# Changing a minibinder against bacterial tRNA-specific adenosine deaminase

Target, bacterial tRNA-specific adenosine deaminase: MGINTVAWMTLAIEQAKQAQQIGEIPVGAILIQNNQLIGGAHNQTILNNDPTAHAEIQLLRIAGKKLNNYRLSGTTLYVTLEPCTMCLGAIVHARISCIVFGAYDKKSGACGSCIDLLNNRCFNHLISIKSGILADQCKNLLQDFFKNKRKNT

Starting binder: MTADELLEHIEALTDDQLLEAMREVKRKFEERQIEGDMVYQFFAAVDRFENGEISAQTAVARLHAQAMNLGDPSVRNQIASLAAENQ

The two are predicted to dock like this:
């Protein structure tokens, strides 16, 4: 993983900012294959009334259509927040090779914070993890969103 | 040229050079009629950077991604040449 990880995470953060602008939880994700940007997405659970519409799920749907393949082998997923159990399961099904995440999620993170599902015999392929990339920026977006939501209630 | 080497060149650009490079990549996408949500976002970023609405860090990340996707050696060589002028 070269110096590109900061540049790629910056783009995931831009997806998160788009979510913030429309009142969604500011989590963003992008998918990279062979140093090319395949696509990006952000959280849409509120807008879509869909509890599964996390940034990762939205991205996997976009990428699967774009690449005409539900198996996304050889790709790296950048996401601004540690994936939860639902999203990690989807990422495993998509055969994603590497996850890079920003902020840790102590409440729901499945990549080491709340639980560590990656260190589990049930998964048949290796997923590489890199964590903490631009973590403060990622965390600040979430903190700002929830701070503003409290003020508006 | 590797993705890391390209990024190093882009990071070495002045703001004026960065905008120049972004405009050239946009022109190539327009010339080739390449479309997409990420391409549209890049076009908006060119204008926003020119107007001071996004940071140089964001502009660098946007240019890097689209220059890699474009895959045009002449654009990559132009960026490297601009970076070399600052050495």
């Amino acid at each position: 993983m070269g110096i590109n990880t900061v540049a790629w995470m910056t783009l995931a953060i831009e997806q998160a900012k788009q979510a913030q602008q429309i009142g969604e939880i500011p989590v963003g994700a992008i998918l990279i294959q062979n140093n090319q940007l395949i696509g990006g997405a952000h959280n849409q659970t509120i807008l879509n009334n869909d509890p599964t519409a996390h940034a990762e799920i939205q991205l996997l749907r976009i990428a699967g259509k774009k690449l005409n393949n539900y198996r996304l082998s050889g790709t790296t997923l950048y996401v601004t927040l540690e994936p939860c159990t639902m999203c990690l399961g989807a990422i495993v099904h998509a055969r994603i090779s590497c996850i890079v995440f920003g902020a840790y999620d102590k409440k729901s993170g499945a990549c080491g914070s709340c639980i560590d599902l990656l260190n589990n015999r049930c998964f048949n392929h290796l997923i590489s993890i890199k964590s903490g990339i631009l973590a403060d920026q990622c965390k600040n977006l979430l903190q700002d969103f929830f701070k503003n939501k409290r003020k508006n209630t | 040229m590797t993705a890391d080497e390209l990024l190093e060149h882009i990071e070495a650009l002045t703001d004026d050079q960065l905008l120049e490079a972004m405009r050239e990549v946009k022109r190539k996408f327009e010339e080739r009629q390449i479309e997409g949500d990420m391409v549209y976002q890049f076009f908006a970023a060119v204008d926003r950077f020119e107007n001071g609405e996004i940071s140089a860090q964001t502009a660098v990340a946007r240019l890097h991604a689209q220059a890699m996707n474009l895959g045009d050696p002449s654009v990559r060589n132009q960026i490297a040449s601009l970076a070399a002028e600052n050495q």

All structures and binding effects here are computed; none are measured.

## Serine in place of Leu7

Problem: What does serine in place of Leu7, in the binder's first helix, do?

Solution: It is predicted to diminish binding sharply. Leucine rests against the target's Ile3, Asn4 and Ala7, whereas the mutant has no reliably modelled position. Small, polar serine probably leaves this largely nonpolar patch uncovered.

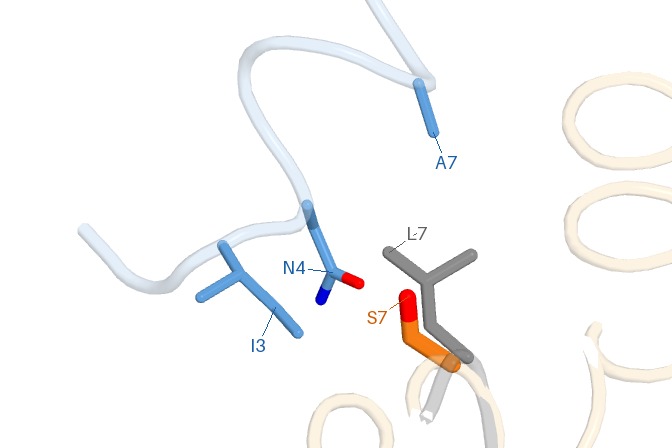
Serine (orange) in place of Leu7 (gray), overlaid on the earlier pose, with target Ile3, Asn4 and Ala7 in blue. In every panel, a dashed line is a polar contact in that particular model; the description keeps to bonds found in a majority of the models.

## Phenylalanine in place of Leu7

Problem: How does the binder fare with phenylalanine in place of Leu7?

Solution: This mutant ranks far lower than the current lead, still the starting design. Leucine's packing gives way to an uncertain binding pose. Both side chains are hydrophobic, so size and shape probably matter too.

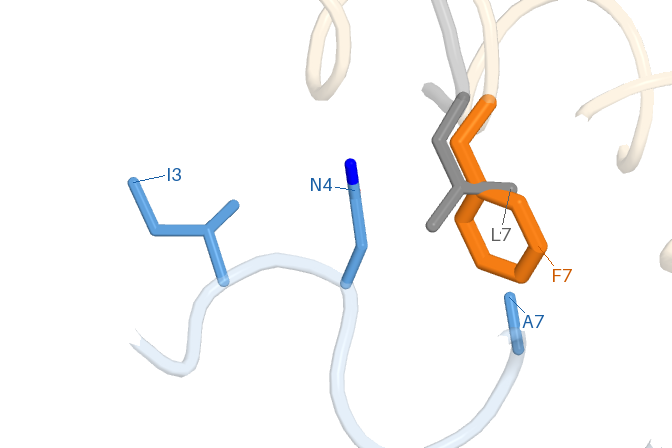
Phenylalanine in place of Leu7, with target Ile3, Asn4 and Ala7.

## Asparagine in place of Glu11

Problem: What follows from asparagine in place of Glu11, in the binder's first helix?

Solution: The mutant is a much poorer predicted binder. Glutamate only grazes the target's Ile3, and the shorter, neutral asparagine makes no lasting contact. These contacts do not explain the drop.

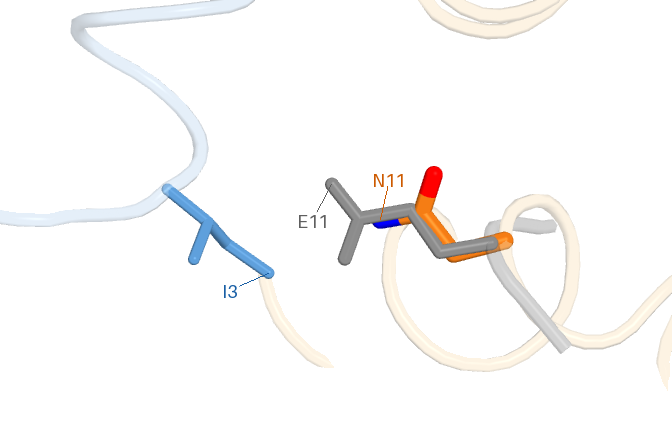
Asparagine in place of Glu11, with target Ile3.

## Glutamate in place of Asp4

Problem: How does glutamate in place of Asp4, early in the same helix, compare?

Solution: The change is predicted to be severely damaging. Aspartate lies against the target's Ile3 and hydrogen-bonds to its Asn4, while the mutant cannot be placed with confidence. The charge is unchanged, suggesting that the extra length fits badly.

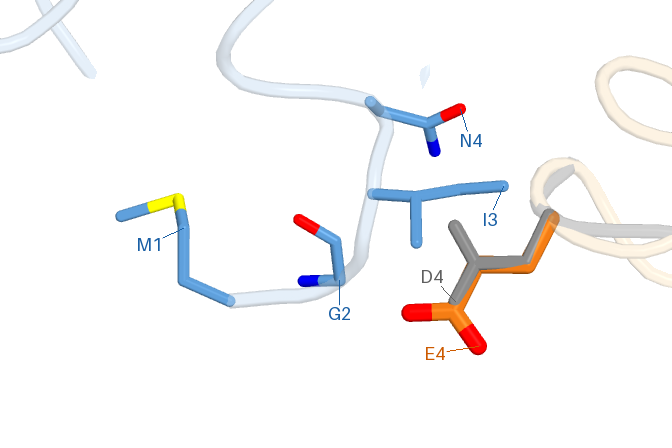
Glutamate in place of Asp4, overlaid on the earlier pose, with target Met1, Gly2, Ile3 and Asn4.

## Asparagine in place of Leu7

Problem: Where does a binder with asparagine in place of Leu7 rank?

Solution: It ranks far below the current lead. No dependable pose replaces leucine's fit against target Ile3, Asn4 and Ala7. Asparagine is near leucine in size but polar, so the patch appears to need a nonpolar partner.

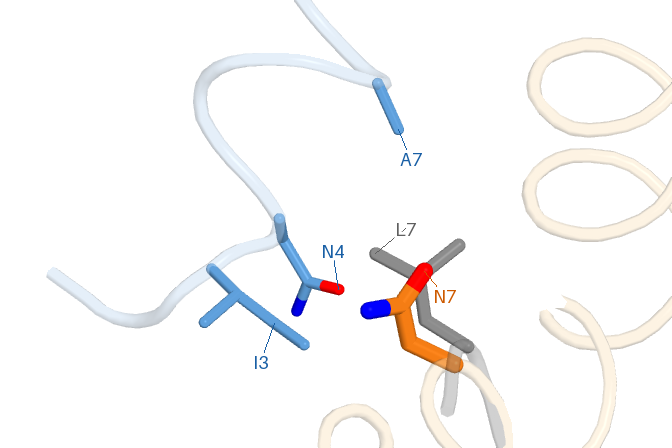
Asparagine in place of Leu7, overlaid on the earlier pose, with target Ile3, Asn4 and Ala7.

## Aspartate in place of Asn69

Problem: What is the effect of aspartate in place of Asn69, in the binder's fourth helix?

Solution: Predicted binding is greatly diminished. Asparagine sits against the target's Gln36 and Leu37 and hydrogen-bonds to the Leu37 backbone; the mutant's placement is uncertain. Aspartate has a similar shape, but its charged side chain cannot donate a hydrogen bond, which this strand may require.

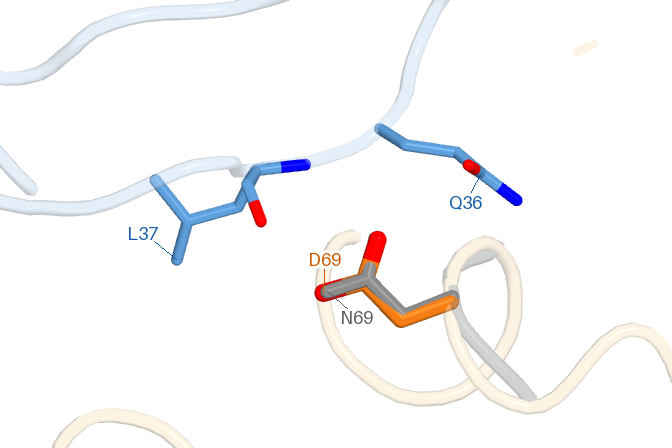
Aspartate in place of Asn69, overlaid on the earlier pose, with target Gln36 and Leu37.

## Glutamine in place of Tyr40

Problem: What does glutamine in place of Tyr40, in the binder's third helix, do?

Solution: It is predicted to boost binding, and this mutant becomes the current lead. Neither the aromatic ring nor the smaller amide touches the target consistently, so direct contacts leave the gain unexplained.

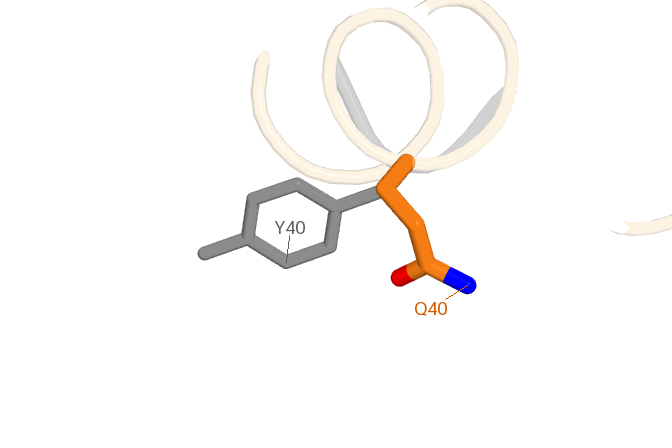
Glutamine in place of Tyr40, with no target residue close enough to draw.

## Tyrosine in place of Met38

Problem: How does tyrosine in place of Met38, also in the binder's third helix, fare?

Solution: The mutant ranks much lower. Methionine packs against target Leu37 and Gly39. Tyrosine keeps both, reaches target Gly40, and hydrogen-bonds to that residue's backbone and to target Gln15. However, binder Gln41 loses its hydrogen bonds to target Gln15 and Gln18, and binder Asn69 stops packing against Leu37. The rigid ring may disrupt more than it adds.

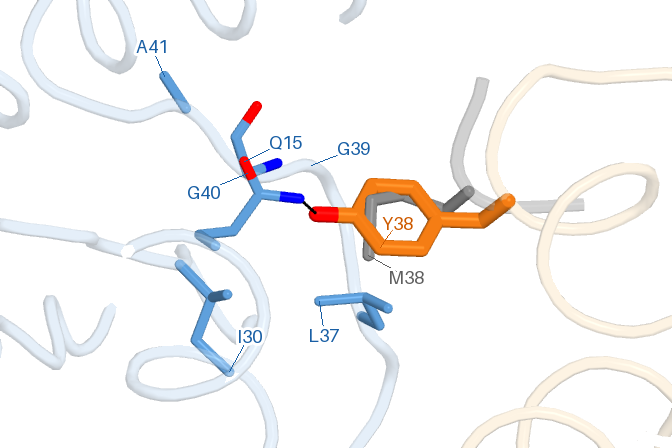
Tyrosine in place of Met38, with target residues including Gln15, Leu37, Gly39 and Gly40.

## Aspartate in place of Met68

Problem: What happens with aspartate in place of Met68, in the binder's fourth helix?

Solution: A far poorer predicted binder results. Methionine only brushes the target's Asn35 and Gln36, yet the mutant finds no convincing pose. One possible cause is the cost of partly burying a charge at the interface's edge.

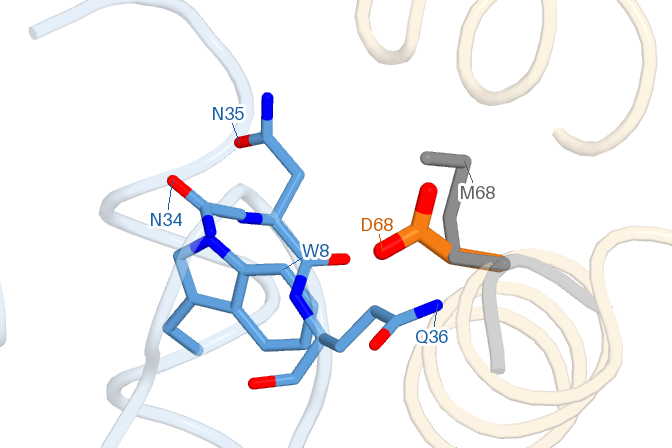
Aspartate in place of Met68, overlaid on the earlier pose, with target Trp8, Asn34, Asn35 and Gln36.

## Proline in place of Gln57

Problem: How does proline in place of Gln57, in that same helix, compare?

Solution: It is predicted to be highly damaging. Glutamine hydrogen-bonds to the target's Thr10, and the mutant has no reliable placement. Proline lacks the side-chain amide and may also distort a helix that carries much of the interface.

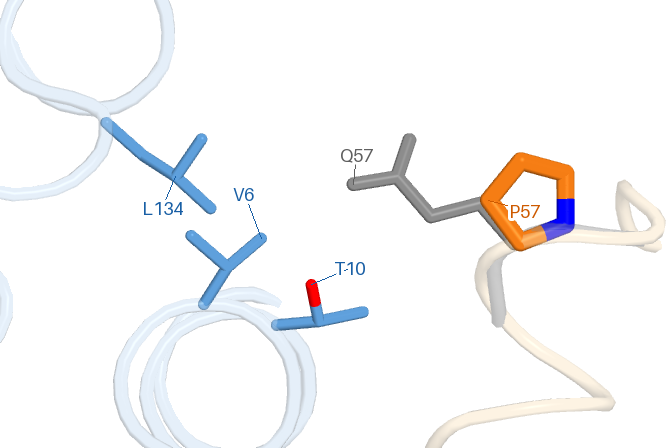
Proline in place of Gln57, overlaid on the earlier pose, with target Val6, Thr10 and Leu134.

## Isoleucine in place of His64

Problem: What follows from isoleucine in place of His64, in the binder's fourth helix?

Solution: Binding is predicted to diminish steeply. Histidine hydrogen-bonds to the target's Asn4 and leans on its Trp8; with isoleucine, the modelled complex is uncertain. A side chain that branches near the backbone may fill this space poorly.

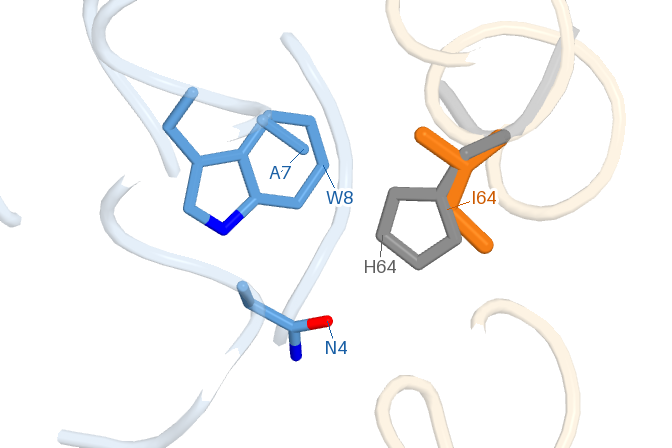
Isoleucine in place of His64, overlaid on the earlier pose, with target Asn4, Ala7 and Trp8.

## Aspartate in place of Glu11

Problem: Where does a binder with aspartate in place of Glu11 rank?

Solution: It ranks far lower than the current lead. Neither acidic residue holds a steady contact with the target, though binder Asn69 loses its packing against target Leu37. The effect may be indirect, as contacts at position 11 offer no explanation.

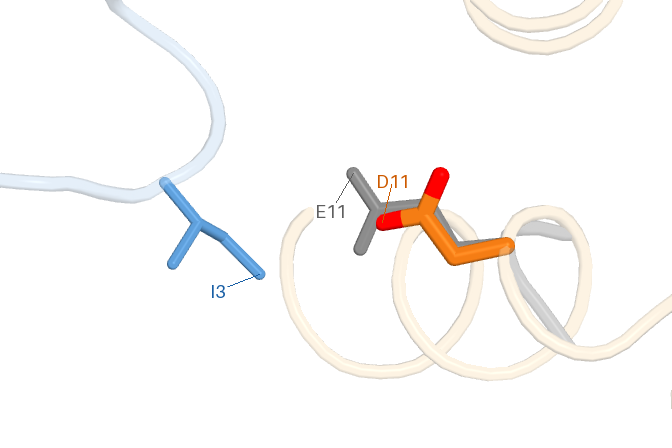
Aspartate in place of Glu11, with target Ile3.

## Alanine in place of His9

Problem: What is the effect of alanine in place of His9, in the binder's first helix?

Solution: The mutant is a better predicted binder and becomes the current lead, carrying Ala9 and Gln40. Neither histidine nor alanine engages the target steadily. Alanine's preference for helices might help, but contacts do not account for the gain.

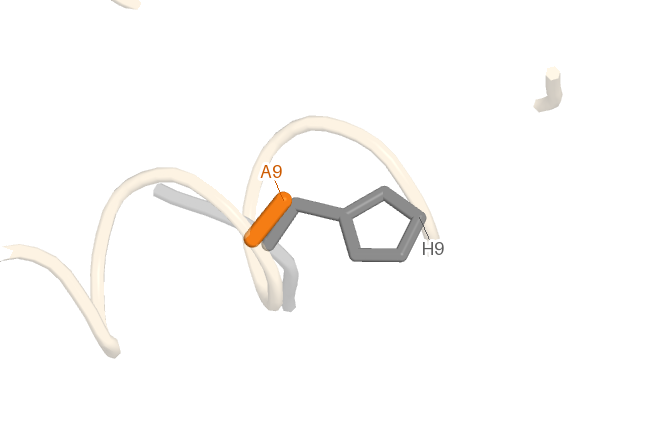
Alanine in place of His9, with no target residue near enough to show.

## Phenylalanine in place of His64

Problem: How does the binder fare with phenylalanine in place of His64?

Solution: The change is predicted to be advantageous and joins Ala9 and Gln40 in the current lead. Phenylalanine keeps histidine's contact with target Trp8 and trades the hydrogen bond to target Asn4 for packing against Asn4 and Ala7. Binder Asp4 also loses its hydrogen bond to Asn4. Given the isoleucine result, a flat ring seems to matter more than hydrophobicity alone.

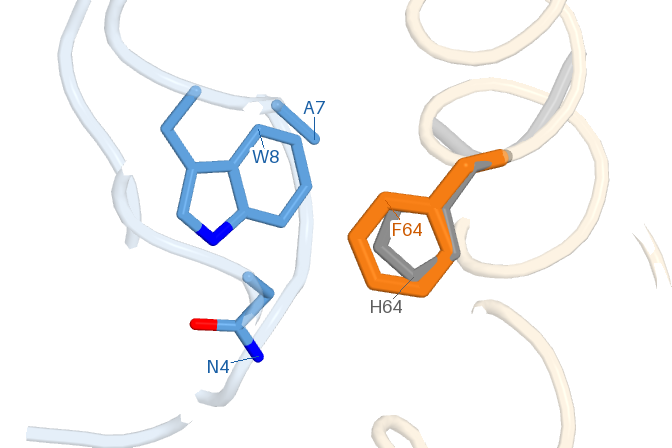
Phenylalanine in place of His64, with target Asn4, Ala7 and Trp8.

## Alanine in place of Glu8

Problem: What does alanine in place of Glu8, in the binder's first helix, do?

Solution: It is predicted to be tolerated, ranking about level, and is not carried forward. Glutamate rests on the target's Ile3, while the shorter alanine makes no lasting contact, so this packing appears dispensable.

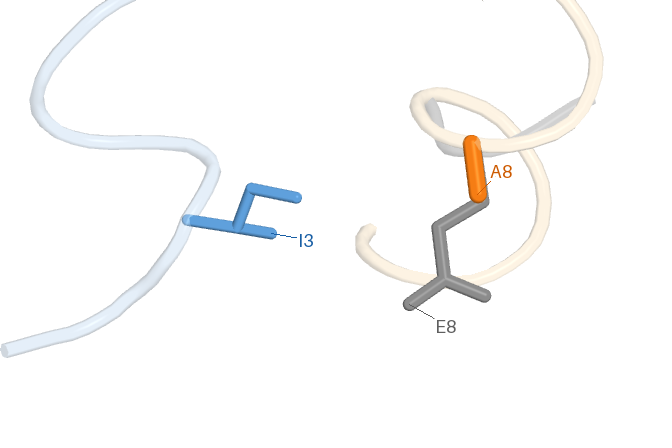
Alanine in place of Glu8, with target Ile3.

## Methionine in place of Asn69

Problem: What happens to the binder with methionine in place of Asn69?

Solution: It becomes a much poorer predicted binder. Methionine keeps neither the packing against target Gln36 and Leu37 nor the backbone hydrogen bond. Elsewhere, binder Asp4 regains its bond to target Asn4, and binder Glu8 loses contact with target Ile3. As with aspartate, the missing amide is a plausible cause.

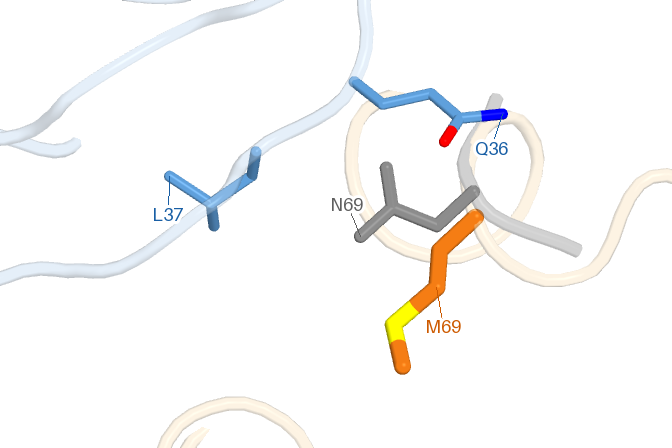
Methionine in place of Asn69, with target Gln36 and Leu37.

## Tryptophan in place of Leu7

Problem: How does a binder with tryptophan in place of Leu7 compare?

Solution: This mutant ranks much lower. In the current lead, leucine meets target Asn4 and Ala7; tryptophan meets Ile3 and Ala7. Binder Ala3 loses contact with target Asn35, and binder Asp4 swaps packing against Ile3 for a hydrogen bond to Asn4. The bulky ring probably shifts the first helix.

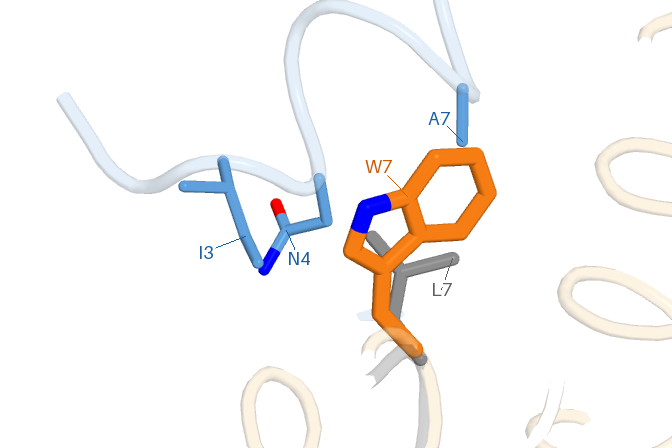
Tryptophan in place of Leu7, with target Ile3, Asn4 and Ala7.

## Ala9, Gln40 and Phe64 together

The best design has alanine in place of His9, glutamine in place of Tyr40 and phenylalanine in place of His64. It ranks far higher than the start, and its interface is confidently predicted.

Final binder: MTADELLEAIEALTDDQLLEAMREVKRKFEERQIEGDMVQQFFAAVDRFENGEISAQTAVARLFAQAMNLGDPSVRNQIASLAAENQ

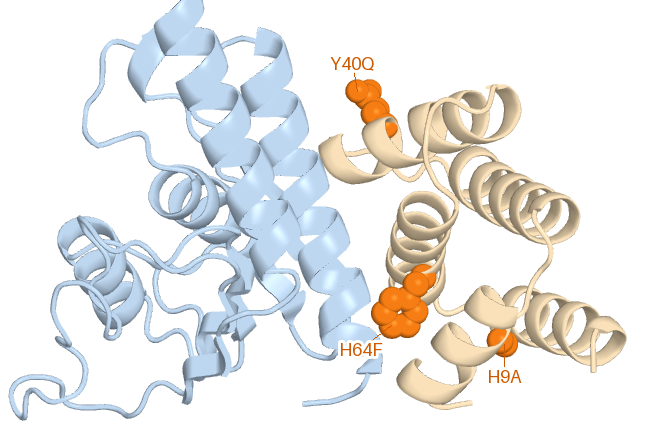
The final complex, with the target pale blue, the binder pale orange, and binder Ala9, Gln40 and Phe64 as orange spheres.

Against the target's first helix, the predictions favor a medium-sized aliphatic leucine at binder position 7, a short aspartate at 4 and a flat ring at 64, preferably phenylalanine. They also favor keeping binder Gln57, which hydrogen-bonds to target Thr10. Binder Gln41, Thr58, Ala61, Arg62 and Ala65 contact this helix too, but remain untested.

Along the target's strand around Leu37, they favor a flexible methionine at binder position 38, asparagine's amide at 69 and methionine at 68, which in the final model packs against target Asn35 and forms a backbone hydrogen bond with target Gln36. Outside the steady contacts, binder Ala9, Glu11 and Gln40 are preferred for unclear reasons.

The predictions argue against polar or aromatic residues at binder position 7, aspartate at 68 or 69, proline at 57, and bulk that gains contacts at the expense of neighboring ones.